# A minibinder for muconolactone delta-isomerase

The binder covers two neighboring surfaces of muconolactone delta-isomerase from Actinomycetes: a set of strands offering backbone hydrogen bonds, and a helix where small alanines lie among charged residues. The 92-residue minibinder lays its first strand along the target's strands and rests two helices against the helical surface.

Target sequence: MDTAGVFALPAEARAEVVAREQRAGLALMKAGTLKSIWRVPGKHRNVGIWSARDADELHTVLSSLPIFPYASFDVTALATHPLITGDYAFARAGASSAH

Starting binder: SNYMEFIVEISNSPDLEGLNDETAQDIIDGIKAIKRMIKKLTKQLKKSTSKKEREELIDRIDTFKLALGFHYIFLPEAIEEEEAEGGGEESQ

Predicted starting complex, target first:
């Protein structure tokens, strides 16, 4: 049995953590912070798209989750792709950027 | 200011798939604990006269009922796995 997971808790404590986590997750989706979430088939994990102003704000949000002491988090920051920003290499070679 | 987007992967999540490491007895104990919590919240709801408090209690009860249903979905599978592993060192 893993010593660090939520499953090390007594059953009633685990149920309370699960219930609070589900309510927190729903509130975060309603607020737009948690944009999408998926279950990974065959695994004890989920993957989501989260929105925050920066890494510090994201950490504050994640560290406030009821499951934070019991779960592991892997975070990948996403930058805006040049196809979205309009900062095209071909535009720099011959003309001013549109921005 | 602009918002950034992040991919966040959460492991050891307490969703239903995290229950496959538990014995059937652990799942049964979880069901009992959730039922006790629903009973406690239902008693609080009966005493409450505030609309806001009542709505919050109803939301909490519904959340626990959802979690209860998920436990029942996986209980037969956990029992089958223990029976298939019969003669295991920690089988009850």

All structures and effects on binding described here come from prediction, not from laboratory measurement. Each trial makes one swap in the parent, the best design so far, and only an improvement is carried forward.

## Trial 1: E17S

Does the E17S variant lose affinity for the target? No, predicted affinity is preserved, and the parent stays. Binder Glu17 lies in the loop after the first strand and has no lasting contact with the target. Serine finds none either, although the binder's placement shifts.

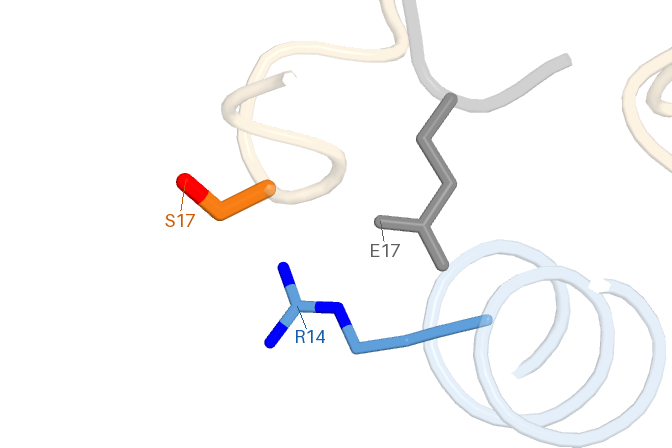
E17S, with the old side chain in gray, the new one in orange and target Arg14 in blue. In every panel, a dashed line is a polar contact in that particular model; the text counts only contacts that most of the models share.

## Trial 2: A67S

What's A67S likely to do to binding? Likely enhance it greatly, so this variant becomes the parent. Ala67, in the binder's second helix, has no consistent partner. Serine sits against target Ala19 and hydrogen-bonds to target Gln22, while binder Met37 gains contact with target Glu12. The hydroxyl probably anchors the helix while adding little bulk.

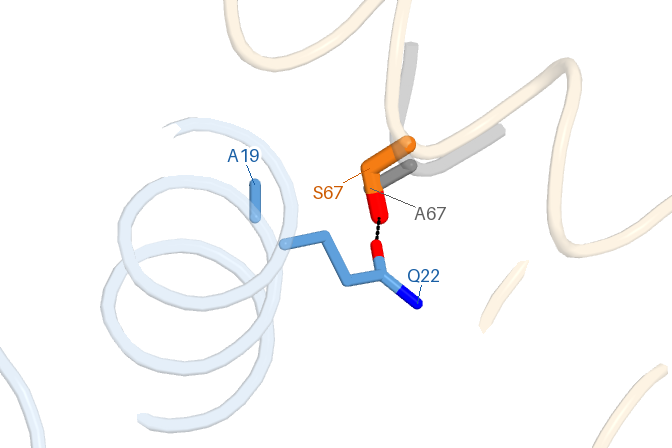
A67S with target Ala19 and Gln22.

## Trial 3: S67V

Is binding to the target worse or better with S67V? Far worse, the prediction says, so Ser67 stays. Valine loses both the contact with target Ala19 and the hydrogen bond to target Gln22. The binder shifts, and its Arg36 and Arg60 lose their salt bridges to target Glu12 and Glu16. A branched side chain with no hydroxyl seems ill suited here.

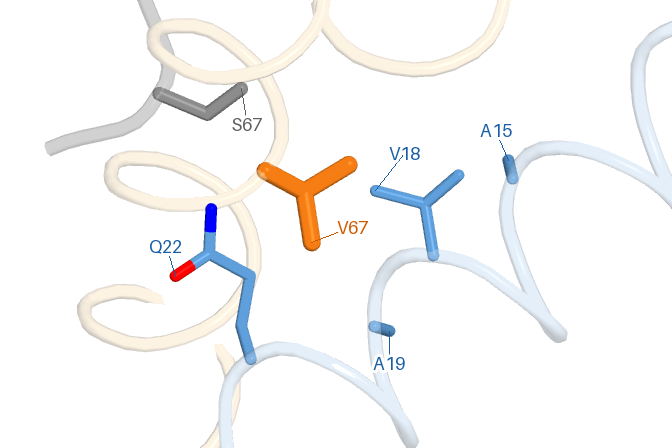
S67V with target Ala15, Val18, Ala19 and Gln22.

## Trial 4: V8R

Should V8R be avoided? Yes, predicted binding drops sharply. Val8, in the binder's first strand, pairs its backbone with target Gly48 and nestles against target Trp50, Leu62 and Val75. Arginine loses that pairing and only grazes the target as the binder moves. This hydrophobic pocket probably cannot house a long, charged side chain.

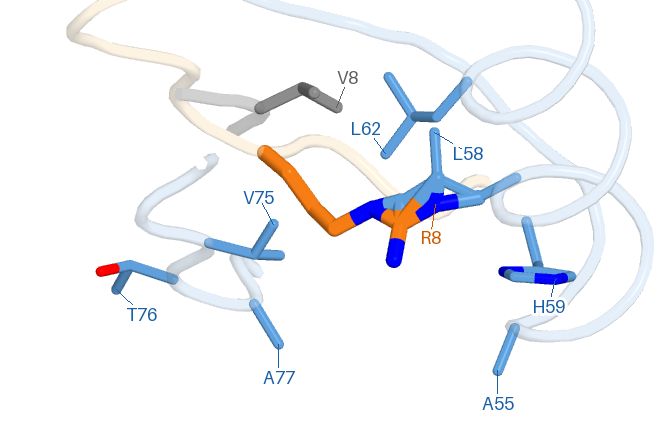
V8R with target residues including Leu58, Leu62 and Val75.

## Trial 5: E17L

Does the E17L variant lose affinity? No, it gains predicted affinity and becomes the parent. Binder Glu17 only brushes target Arg45, whereas leucine lies against target Gly25, Leu26 and Met29. Nearby, binder Ser13 meets target Ile67, and binder Asn20 hydrogen-bonds to target Arg39. Since serine makes little difference in the starting design, the benefit probably comes from added hydrophobic contact more than from removing the charge.

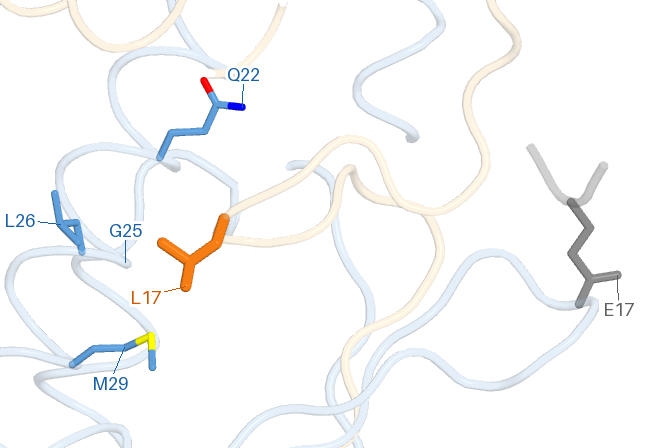
E17L with target Gln22, Gly25, Leu26 and Met29.

## Trial 6: I34F

What's I34F likely to do to binding? Likely diminish it greatly. In the binder's first helix, Ile34 just reaches target Ala15, while phenylalanine presses against both Ala15 and Val18. However, binder Asn20 and Asp21 lose their contacts with target Arg39 and His44. The larger ring may gain its local contact at the loop's expense.

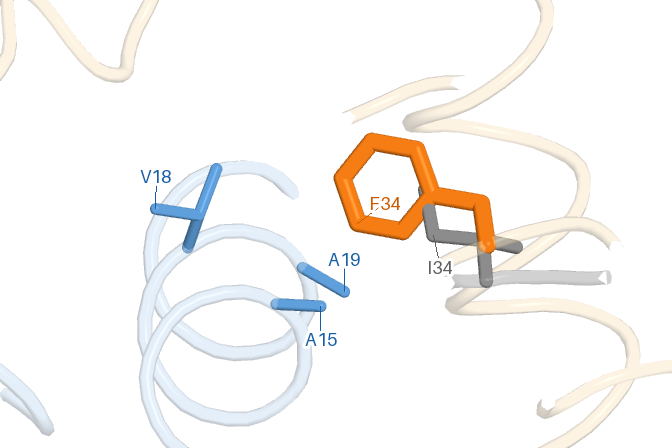
I34F with target Ala15, Val18 and Ala19.

## Trial 7: F64K

Is binding worse or better with F64K? It is predicted to be much worse. Phe64, in the binder's second helix, covers target Ala15, Glu16 and Ala19. Lysine merely skims target Glu12 and Ala15. Despite the acidic neighbors, a positive charge appears to be a poor substitute for a flat ring over the alanines.

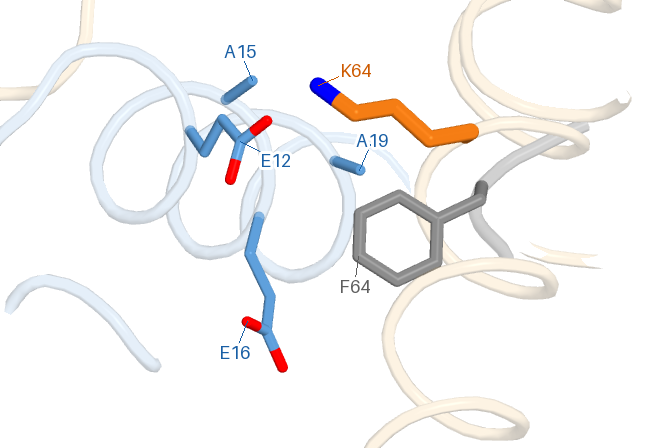
F64K with target Glu12, Ala15, Glu16 and Ala19.

## Trial 8: F64H

Should F64H be avoided? Yes, modelled binding drops. Histidine keeps all three target partners of binder Phe64 and adds a hydrogen bond to target Glu16, so the contacts alone do not explain the decline. Perhaps a smaller, more polar ring covers the alanines less well.

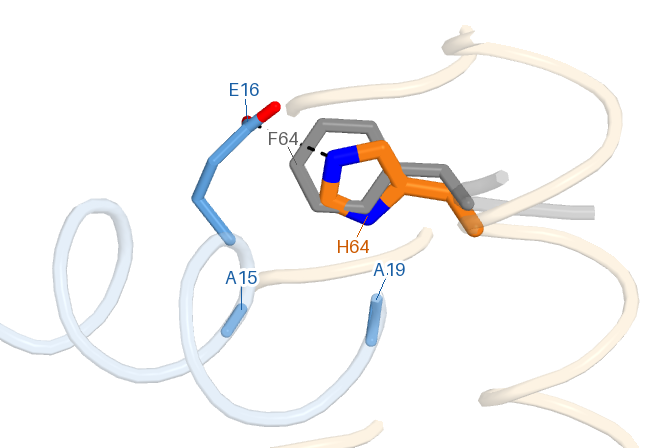
F64H with target Ala15, Glu16 and Ala19.

## Trial 9: I7T

Does I7T cost the binder affinity? No, computed affinity is about the same, and the parent stays. Like Ile7 in the binder's first strand, threonine pairs its backbone with target Thr76 and touches target Leu78. Both residues are beta-branched and suit strands, which may explain the tolerance.

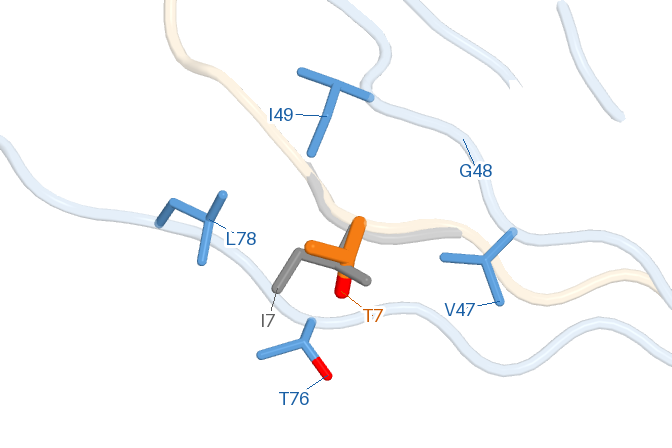
I7T with target residues including Ile49, Thr76 and Leu78.

## Trial 10: F70V

What's F70V likely to do to binding? Likely very little. Phe70, in the binder's second helix, rests on target Gln22. Valine does too, and binder Leu66 joins it there, so the ring seems dispensable at this position.

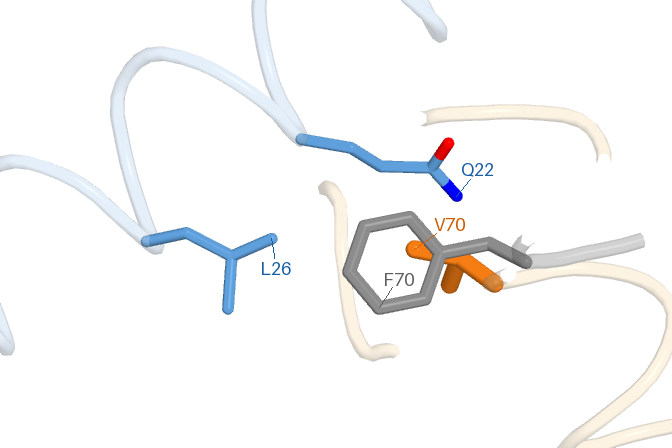
F70V with target Gln22 and Leu26.

## Trial 11: M4R

Is binding worse or better with M4R? Neither; the prediction is essentially unchanged. Met4, in the binder's first strand, holds target Ala52 through a backbone hydrogen bond, which arginine preserves. The side chain probably matters little when the backbone supplies the contact.

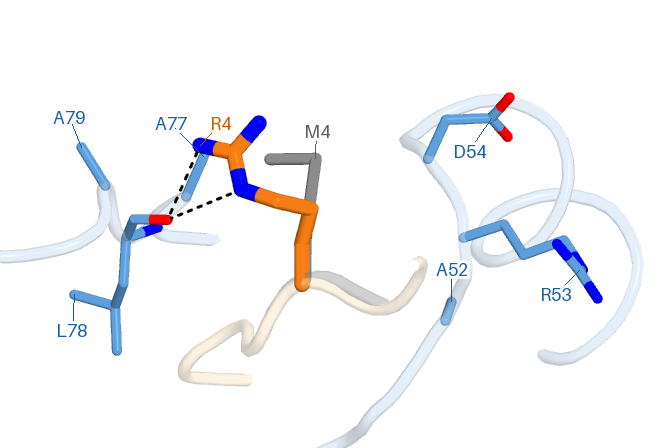
M4R with target residues including Ala52, Arg53 and Asp54.

## Trial 12: F64N

Should F64N be avoided? Yes, expected binding falls steeply. Binder Phe64 spans target Ala15, Glu16 and Ala19, but asparagine keeps no stable contact, and the binder's loop loses contacts with target Met29, Arg39 and Ile67. Alongside lysine and histidine, this suggests that the site favors a ring, preferably a nonpolar one.

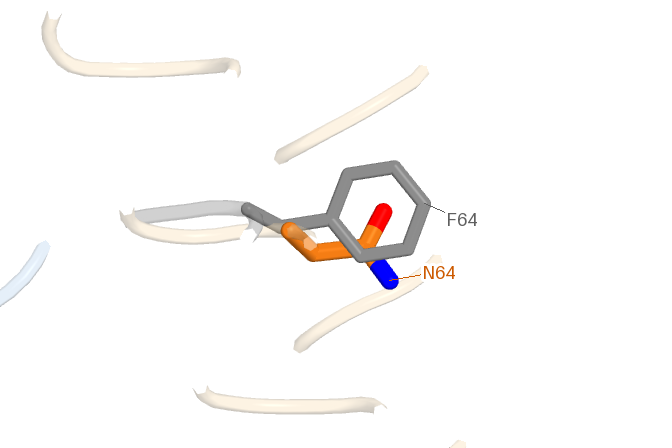
F64N, with no target residue near enough to be drawn.

## Trial 13: F6K

Does the F6K variant lose affinity? Yes, the predicted loss is large. Phe6, in the binder's first strand, pairs its backbone with target Trp50 and sits among target Ala52, Asp54, Ala55, Leu58, Val75 and Ala77. Lysine retains only a glancing contact with Ala52, and binder Glu5 loses its salt bridge to target Lys35. As at binder position 8, a largely hydrophobic pocket seems to reject a charge.

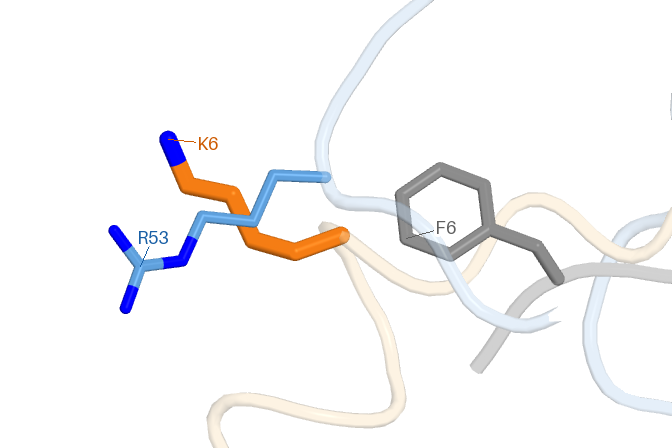
F6K with target Arg53.

## Trial 14: R36T

What's R36T likely to do to binding? Likely nothing much. Arg36, in the binder's first helix, forms a salt bridge with target Glu12, which threonine hardly reaches. The bridge apparently contributes little, as is common for charge pairs exposed to water.

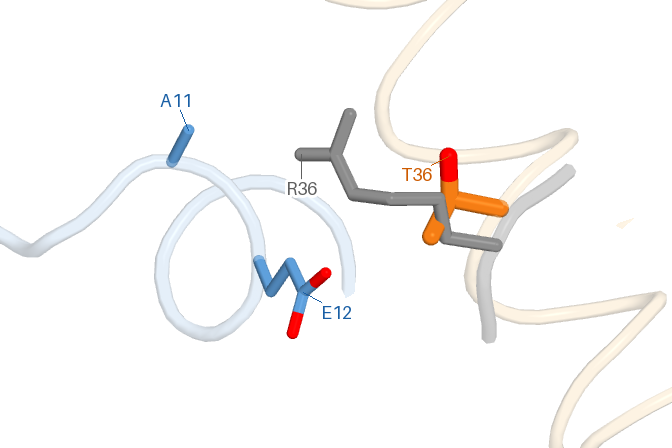
R36T with target Ala11 and Glu12.

## Trial 15: E22F

Is binding worse or better with E22F? Better in the prediction, and the variant becomes the parent. Glu22, in the binder's loop, makes only faint contact with target Phe7, whereas phenylalanine settles against it. Binder Leu16 also gains contacts with target Val18 and Ile67 and a backbone hydrogen bond to target Gln22, although binder Leu17 leaves target Met29. Pairing the two aromatic rings may help reseat the loop.

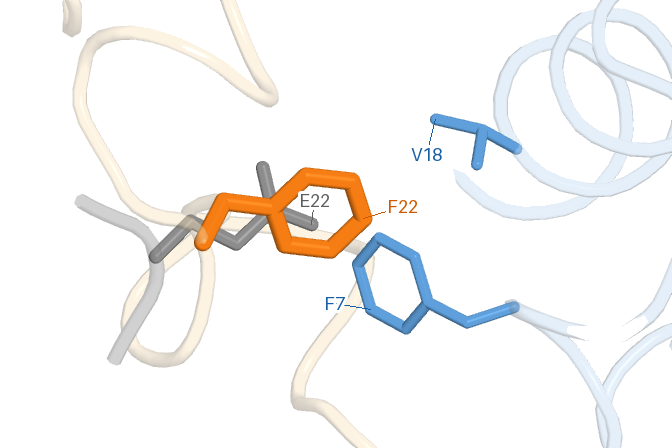
E22F with target Phe7 and Val18.

## Trial 16: A33K

Should A33K be avoided? Yes, computed binding drops a long way. Ala33, in the binder's first helix, touches target Ala11, and so does lysine. The difference lies in the loop, where binder Leu16 trades target Val18 and Gln22 for Ile37 and Trp50, and binder Asp15 loses its hydrogen bond to target Asn46. The longer, charged side chain may disturb the fit indirectly.

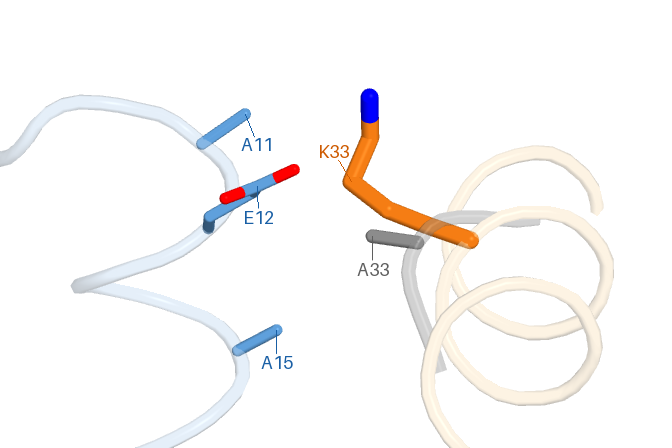
A33K with target Ala11, Glu12 and Ala15.

## Trial 17: N20D

Does the N20D variant lose affinity? No, predicted affinity holds about level, and the parent stays. Asn20, in the binder's loop, rests against target Arg39. Aspartate keeps that contact and forms a salt bridge to Arg39, which binder Glu77 now bridges as well. Binder Leu17 loses its backbone hydrogen bond to target Gln22, possibly offsetting these gains.

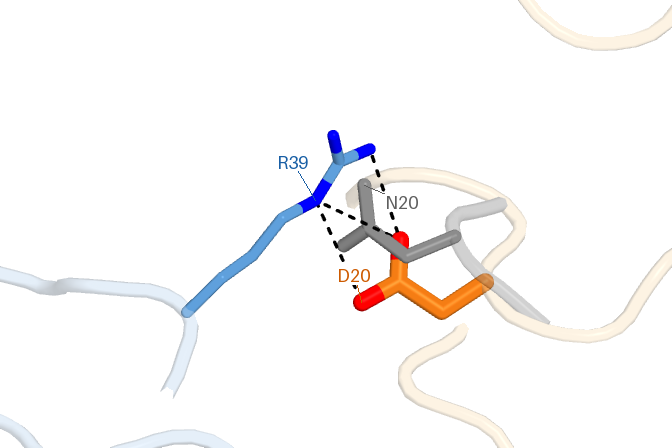
N20D with target Arg39.

## The best design

The best design carries A67S, E17L and E22F. It is predicted to bind far better than the start, and its interface is modelled with confidence.

Final binder: SNYMEFIVEISNSPDLLGLNDFTAQDIIDGIKAIKRMIKKLTKQLKKSTSKKEREELIDRIDTFKLSLGFHYIFLPEAIEEEEAEGGGEESQ

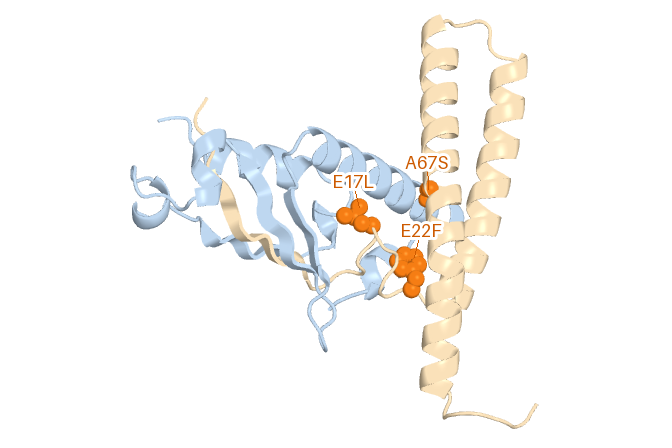
The final complex, with the target in pale blue, the binder in pale orange and the side chains that differ from the start as orange spheres.

## What this target wants from a binder

The predictions favor a binder strand that pairs with the target's backbone and fills its hydrophobic pockets with Phe6 and Val8. Against the target's helix, they favor a nonpolar ring at binder position 64 and a small hydrogen-bonding serine at 67. In the binder's loop, they favor hydrophobic residues: Phe22 against target Phe7, and Leu17, which ends up beside target Glu21 and Gln22.

The predictions argue against long, positively charged side chains at binder positions 6, 8 and 33, polar replacements at 64, a bulky ring at 34 and valine at 67. Binder positions 4, 7, 20, 36 and 70 tolerate the swaps tried. Adding a salt bridge at 20 or removing one at 36 changes predicted binding little, so well-fitted hydrophobic side chains and a well-placed hydrogen bond appear to deserve priority.